A protein surface that mixes acidic, basic and nonpolar side chains poses a matching problem: a binder must cover the greasy parts while giving each nearby charge a suitable partner or access to water. The site considered here, on a PX domain containing protein from Parabasalia, is such a surface. All effects on binding described below, like the structures, are computed rather than measured.

Target sequence: MSVEASVQNEIKEKQLAGCPSENKLSIVITGHRDDATTKATFYNFVATRIVNGVEKSSQTSYRYSQLLEFNEKLIYNYGAIRLLRVFPPKKFVGNRDGDFVVLRRDAIQEWATELCLDEEVCEDKDVLEFFKLTE

Starting binder sequence: SSLEGLSPAERRAVRRERSKEKRKILRPIENITGGLIFYILKHFPGSEEADRIIWEAGAEYRAFRRAFLAQD

The two are predicted to dock like this:
């Protein structure tokens, strides 16, 4: 198992264990790609829903602006303080060497984790539809 | 605690009801702080410092909220 796959499994396990609903939710970023046509970075997600022990999974891909627009809808319903804005800090001082895309990807992963850990948001139909987990 | 002697299903139900009541306590605070965040973002558009402060405050609040809701 690669280091990336091991990290992704740890995130998934944390989300499923921490999800306060009977119906479990996991949303993990598995990678990103630069799209030649739009010249934007797209983030790839694997999402999992567990209902009465039955697992459903999905794969989706979204760019930052799509995630931001979706999160603003959630903020309207739940309040800004409950949901992490998908804005990485733009300035770091000192020993920071990270790729901007990697820093943004990490912030988006933290956001996705917060969706799974909130007892109301993890059951939200718009969240489930956005990550193709409805049925 | 009042969870002693309950089945796993009964414990989940009691915890759900306690969480509901705690959320009622938190909701006015969440509404006020959401309004303040909206005001800051509207009046300081593009401010990296404002964005950072809001992001850090949000992270701290969410950690507090989880702990508060999980209390017995």
């Amino acid at each position: 198992m690669s280091v990336e796959a091991s990290v992704q499994n740890e995130i998934k396990e944390k989300q499923l264990a921490g999800c306060p609903s009977e119906n479990k939710l996991s949303i993990v970023i598995t990678g990103h790609r630069d799209d030649a046509t739009t010249k934007a970075t797209f983030y790839n997600f694997v999402a999992t829903r567990i209902v009465n022990g039955v697992e459903k999974s999905s794969q989706t891909s979204y760019r930052y602006s799509q995630l931001l627009e979706f999160n603003e809808k959630l903020i309207y319903n739940y309040g800004a303080i409950r949901l992490l804005r998908v804005f990485p800090p733009k300035k770091f001082v000192g020993n920071r060497d990270g790729d901007f895309v990697v820093l943004r990807r990490d912030a988006i992963q933290e956001w996705a984790t917060e969706l799974c850990l909130d007892e109301e948001v993890c059951e939200d139909k718009d969240v489930l539809e956005f990550f193709k987990l409805t049925e | 605690s009042s969870l002693e002697g309950l089945s796993p299903a009964e414990r989940r139900a009691v915890r759900r009801e306690r969480s509901k009541e705690k959320r009622k306590i938190l909701r006015p605070i969440e509404n006020i702080t959401g309004g303040l965040i909206f005001y800051i973002l509207k009046h300081f558009p593009g401010s990296e410092e404002a964005d950072r402060i809001i992001w850090e405050a949000g992270a701290e609040y969410r950690a507090f909220r989880r702990a508060f809701l999980a209390q017995d």

The binder is a 72-residue helical minibinder. Each variant adds mutations to the running best and replaces it only by scoring above it.

## Variant 1: R23K

What happens when lysine replaces Arg23 in the binder's first helix? The starting design has no reliable placement on the target, so the arginine's partners are unknown.

The variant scores about level with the start and is not kept. It cannot be placed reliably either, and says little about this position.

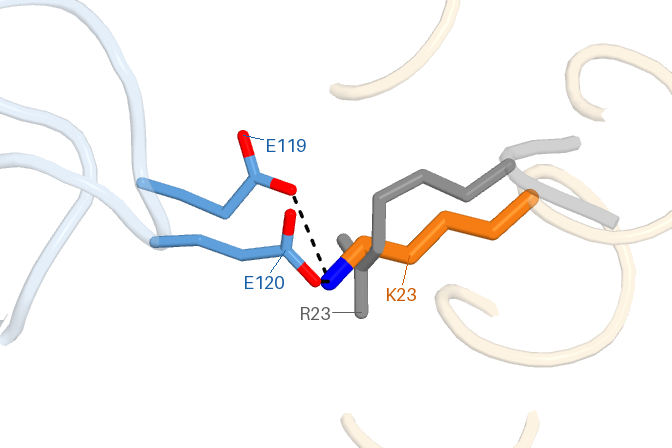
R23K near target Glu119 and Glu120, with the old side chain in gray, the new one in orange and target residues in blue. Here and below, any dashes link polar atoms that lie close in one sampled model; the text counts only contacts that most of the models share.

## Variant 2: W55E

How does the binder respond to glutamate in place of Trp55, a second-helix residue with no assignable contacts?

It is more likely to bind, by the model, and becomes the running best. The binder now has a defined position, with its Glu55 forming a salt bridge to target Arg85. An acid probably suits this basic neighbor better than a bulky ring does.

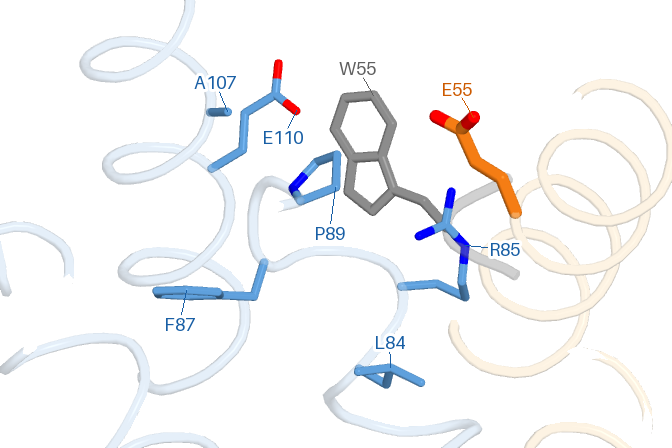
W55E with target residues including Leu84, Arg85 and Phe87.

## Variant 3: R23H

Binder Arg23 forms salt bridges with target Glu119 and Glu120. What does histidine do in its place?

The mutation is predicted to weaken binding and is dropped. His23 still rests against target Glu120, but the position's salt bridges disappear, and contacts shift elsewhere. Histidine is shorter and mostly uncharged, which likely makes it a poorer partner for these acids.

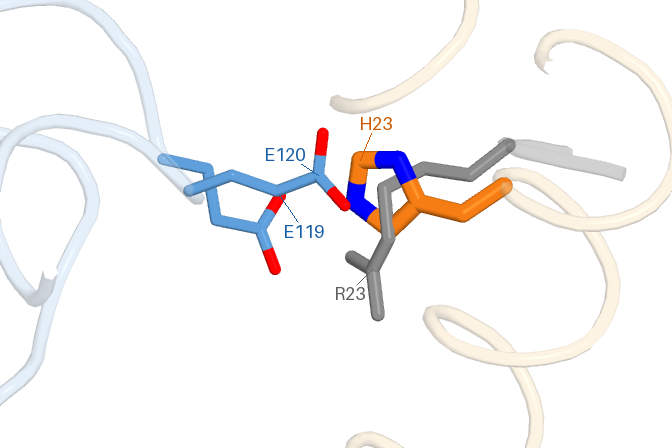
R23H beside target Glu119 and Glu120.

## Variant 4: R65V

In the second helix, binder Arg65 pairs with target Asp118 and Glu120 while lying against the like-charged target Arg82. What follows from a change to valine?

The variant scores far below the running best, and the model can no longer place it with confidence. The salt bridges apparently outweigh any repulsion from the neighboring arginine.

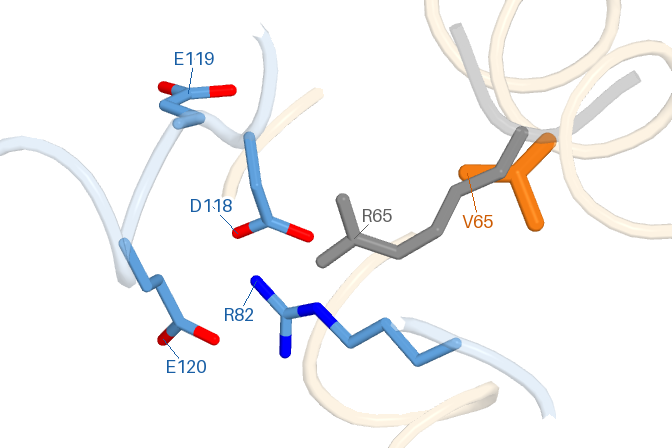
R65V with target Arg82, Asp118, Glu119 and Glu120.

## Variant 5: R65D+R66Y

What if binder Arg65, the partner of target Asp118 and Glu120, becomes aspartate while binder Arg66 becomes tyrosine? Arg66 pairs with target Glu114 and leans on target Leu117.

The pair is expected to reduce affinity sharply, leaving no dependable bound arrangement. An acid facing acids and the loss of another positive charge could both contribute.

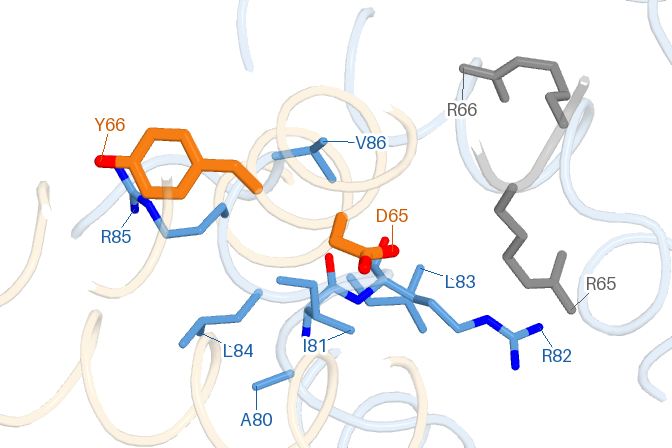
R65D+R66Y laid onto the earlier design's pose, with target Ala80 through Val86.

## Variant 6: E55Q

Binder Glu55 makes a salt bridge with target Arg85. How does glutamine, similar in shape but neutral, compare?

Predicted binding is essentially unchanged, so Glu55 stays. Gln55 lies against target Arg85 and hydrogen bonds to its backbone. The earlier gain at this position may therefore owe more to exchanging tryptophan for a flexible polar side chain than to charge itself.

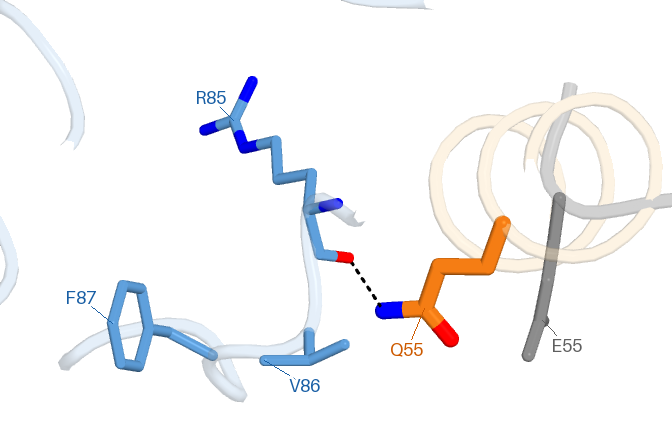
E55Q with target Arg85, Val86 and Phe87.

## Variant 7: D51Y+I54Y

Neither Asp51 nor Ile54, in the binder's second helix, touches the target consistently. What comes of making both tyrosine?

This variant is less likely to bind, by the model. Tyr51 reaches target Val86 and Tyr54 reaches target Arg85, but these contacts do not explain the decline. Touching more of the target does not guarantee a better design.

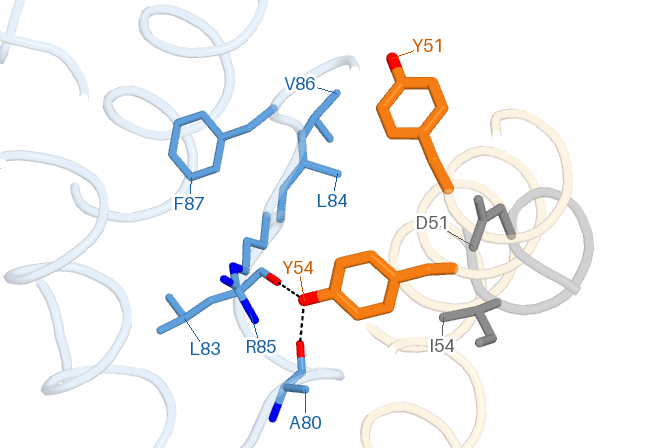
D51Y+I54Y with target residues including Leu84, Arg85 and Val86.

## Variant 8: R62M

Binder Arg62, in the second helix, hydrogen bonds to the backbone of target Ile81, lies against target Arg82 and pairs with target Glu114. How does methionine fare here?

It is predicted to weaken binding greatly, and the binder's placement becomes uncertain. Methionine is long and flexible but lacks arginine's charge and hydrogen bond donors, which probably anchor this position.

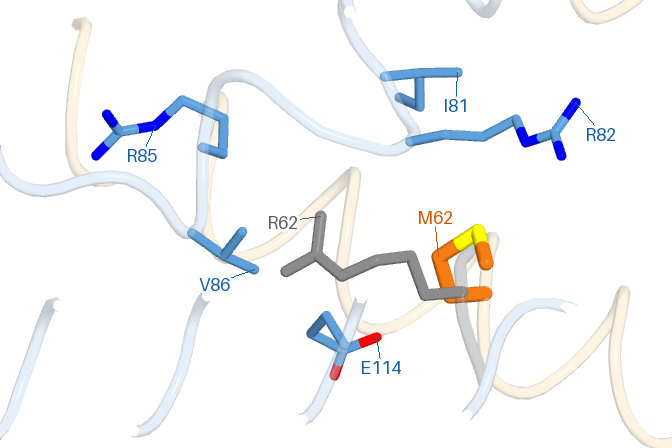
R62M laid onto the earlier design's pose, near target Ile81, Arg82 and Glu114.

## Variant 9: S19A+R23M

On the binder's first helix, Ser19 grazes target Glu119, while Arg23 pairs with target Glu119 and Glu120. What is the effect of making both nonpolar?

The variant scores far below the running best and has no trustworthy docked position. Losing the arginine's salt bridges is a plausible cause, consistent with R23H, although S19A may share the responsibility.

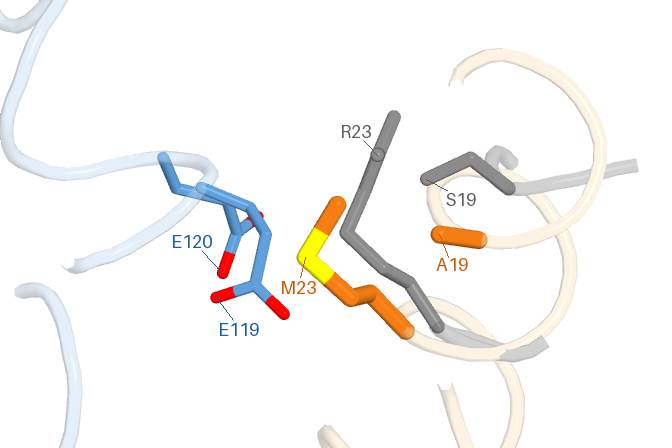
S19A+R23M beside target Glu119 and Glu120.

## Variant 10: R62K+R66G

Binder Arg62 and Arg66 both form salt bridges with target Glu114. What happens when they become lysine and glycine?

By the model, the result is much less likely to bind, with no clear bound geometry. Lysine keeps the charge but offers less reach, while glycine removes a side chain and tends to destabilize helices. Either could be responsible.

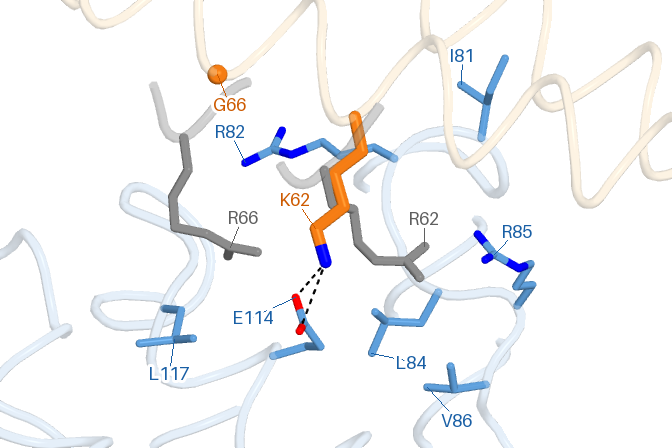
R62K+R66G with target residues including Ile81, Glu114 and Leu117.

## Variant 11: I37L

Ile37, in the binder's first helix, sits against target Ala80 and Ile81. How does its isomer leucine compare?

The mutation is expected to reduce affinity. Leu37 keeps contact with target Ile81 but loses Ala80, although binder Glu55 gains contact with target Val86. Isoleucine's branching close to the backbone seems to fit this nonpolar patch better.

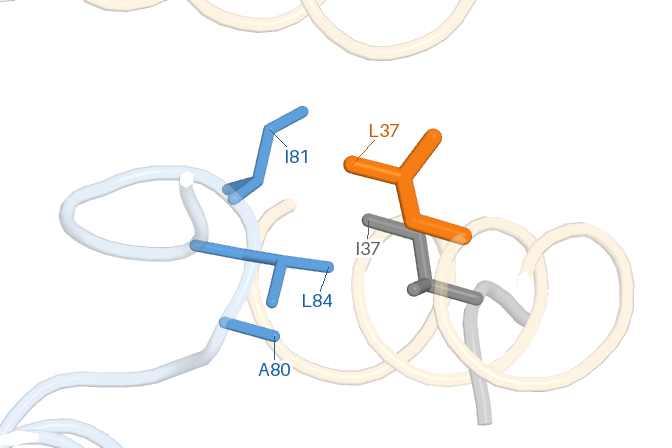
I37L with target Ala80, Ile81 and Leu84.

## Variant 12: I37L+R66F

What if that leucine, facing target Ala80 and Ile81, comes with phenylalanine in place of binder Arg66, which contacts target Glu114 and Leu117?

The combination scores far below the running best and cannot be positioned reliably. Since I37L alone costs less, R66F probably adds to the damage by removing a salt bridge.

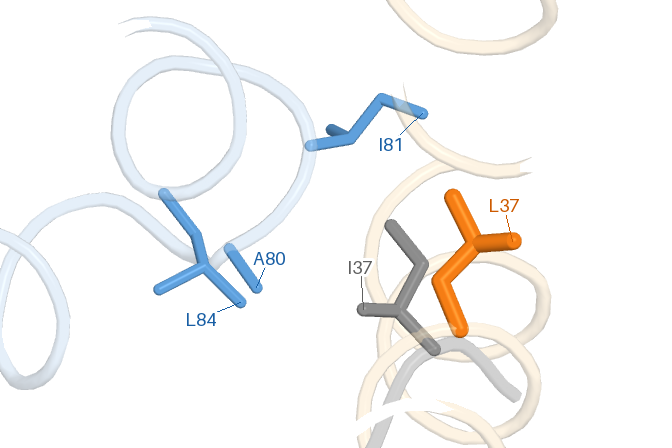
I37L from this variant laid onto the earlier design's pose, with target Ala80, Ile81 and Leu84.

## Variant 13: L41F+R62K

Binder Leu41, in the first helix, only brushes target Leu84, whereas binder Arg62 engages target Ile81, Arg82 and Glu114. What do phenylalanine and lysine do here?

Together they are predicted to weaken binding severely, and no convincing complex emerges. Every variant lacking Arg62 fares badly, which casts suspicion on the lysine, but crowding by phenylalanine cannot be excluded.

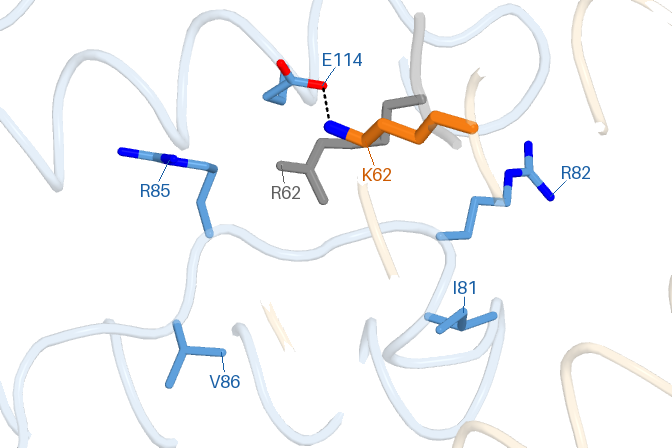
R62K with target residues including Ile81, Arg82 and Glu114.

## Variant 14: S19R

The running best still carries only W55E. What changes when its Ser19, in slight contact with target Glu119, becomes arginine?

The mutation is expected to enhance affinity and is carried forward. Arg19 has no persistent partner; elsewhere, binder Arg27 gains a salt bridge to target Glu120, and binder Arg12 stops resting on target Glu22. Longer-range attraction to the acidic patch may help, but the contacts give no clear explanation.

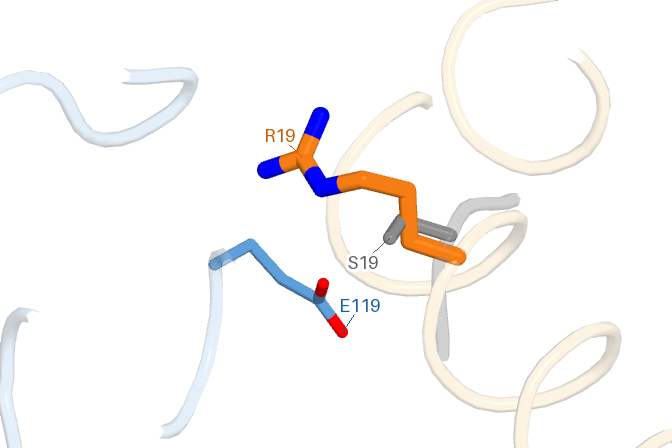
S19R near target Glu119.

## Variant 15: G34D

Gly34, in the binder's first helix, scarcely meets target Ala80. What does an aspartate do there?

It is predicted to strengthen binding and joins the running best. Asp34 nestles against target Gly79 and Ala80 and hydrogen bonds to the backbone of target Ala80 and Ile81. These bonds likely outweigh the salt bridges lost by binder Arg27 and Glu30. Arg27 also sheds its close approach to the like-charged target Arg82.

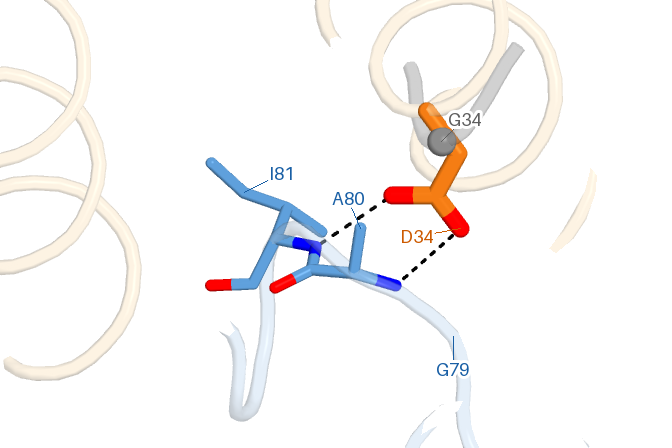
G34D with target Gly79, Ala80 and Ile81.

## Variant 16: D34W

With binder Asp34 bonded to the backbone of target Ala80 and Ile81, how does a switch to tryptophan turn out?

The variant is far less likely to bind, by the model, and its position on the target is unresolved. Tryptophan cannot accept those hydrogen bonds and is probably too large for the space.

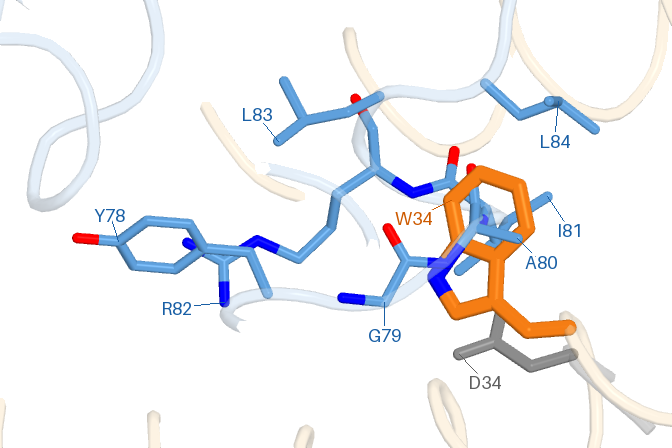
D34W laid onto the earlier design's pose, with target Tyr78 through Leu84.

## Variant 17: R23H

Binder Arg23 still pairs with target Glu119 and Glu120. How does histidine fare now that S19R and G34D are present?

It is expected to reduce affinity greatly. His23 makes only glancing contact with those glutamates, suggesting that the binder's nearby Arg19 cannot take over the salt bridges.

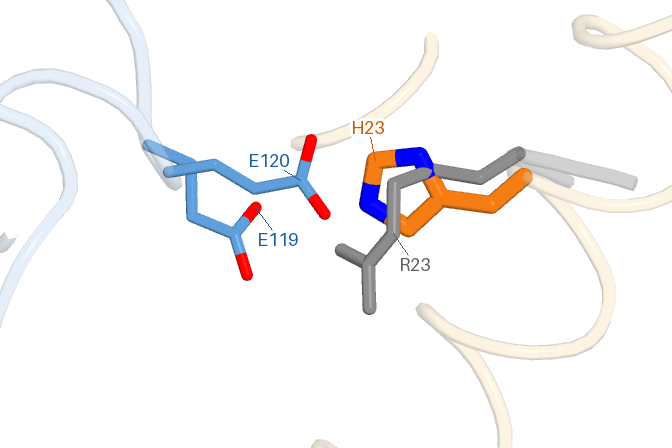
R23H with target Glu119 and Glu120.

## Variant 18: T33L+F38Y

In the first helix, binder Thr33 touches target Ile81 and binder Phe38 touches target Ala80. What results from leucine and tyrosine at these positions?

The variant scores above the running best and replaces it. Both positions keep their partners, while binder Ile37 gains contact with target Ala80 and binder Leu41 settles against target Leu84. A snugger nonpolar fit is the likely reason, though neither mutation can be credited alone.

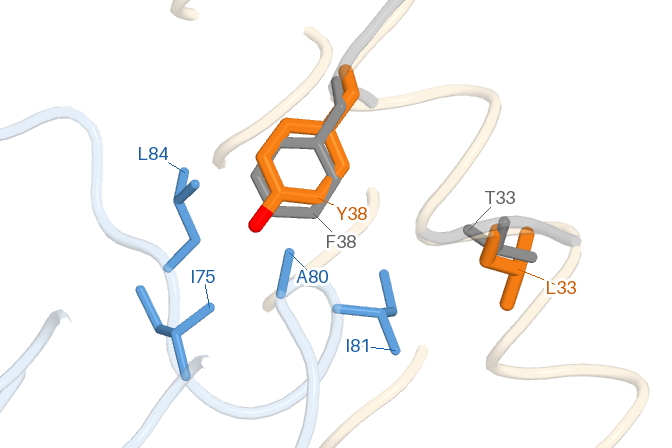
T33L+F38Y with target Ile75, Ala80, Ile81 and Leu84.

## Variant 19: R19K+E30V

Binder Arg19 now skims target Glu119, and binder Glu30, on the same helix, lies against target Ile81 and Arg82. What if they become lysine and valine?

The pair is predicted to weaken binding markedly, leaving the placement in doubt. Valine favors helices less than glutamate and has no negative charge to offer target Arg82, but its effect cannot be separated from the lysine's.

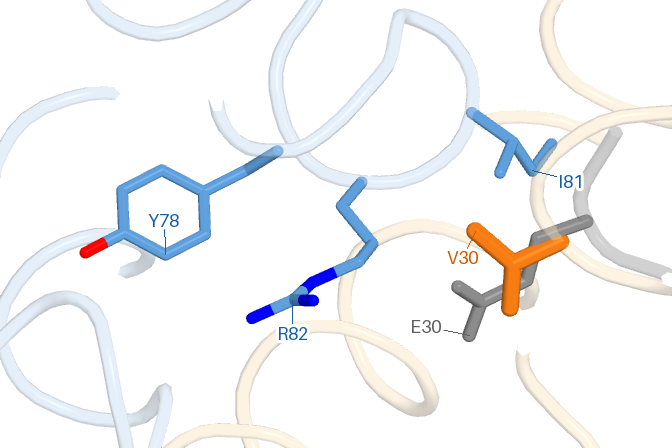
E30V laid onto the earlier design's pose, with target Tyr78, Ile81 and Arg82.

## The overall best design

Variant 18 ranks highest, carrying S19R+T33L+G34D+F38Y+W55E. It scores far above the start and has a confidently predicted interface.

Final binder sequence: SSLEGLSPAERRAVRRERRKEKRKILRPIENILDGLIYYILKHFPGSEEADRIIEEAGAEYRAFRRAFLAQD

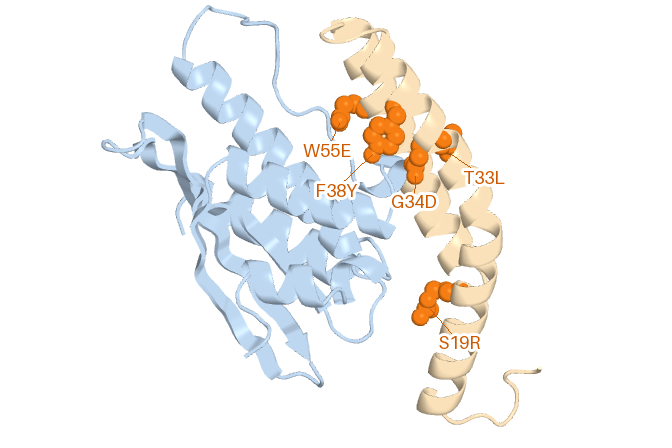
The final complex, with the target in pale blue, the binder in pale orange and side chains that differ from the start as orange spheres.

## What this target wants from a binder

The predictions favor arginines facing the target's acidic stretch: binder Arg23 and Arg65 at target Asp118 to Glu120, and binder Arg62 and Arg66 at target Glu114. Single mutations support the first three, whereas Arg66 changes only in combinations. Arginine is also favored at binder position 19, despite lacking a steady partner.

Around target Ala80 and Ile81, they favor a small hydrogen bond acceptor, binder Asp34, surrounded by the binder's Leu33, Ile37 and Tyr38, with its Leu41 against target Leu84. Facing target Arg85, binder position 55 does about equally well with glutamate or glutamine. Binder Asp51 and Glu48 complete the modelled charge pattern by pairing with target Lys90 and Lys91, respectively.

The predictions argue against replacing the binder's anchoring arginines, placing tryptophan at 34 or 55, or using leucine at 37. They also disfavor paired tyrosines at 51 and 54, and lysine at 19 combined with valine at 30.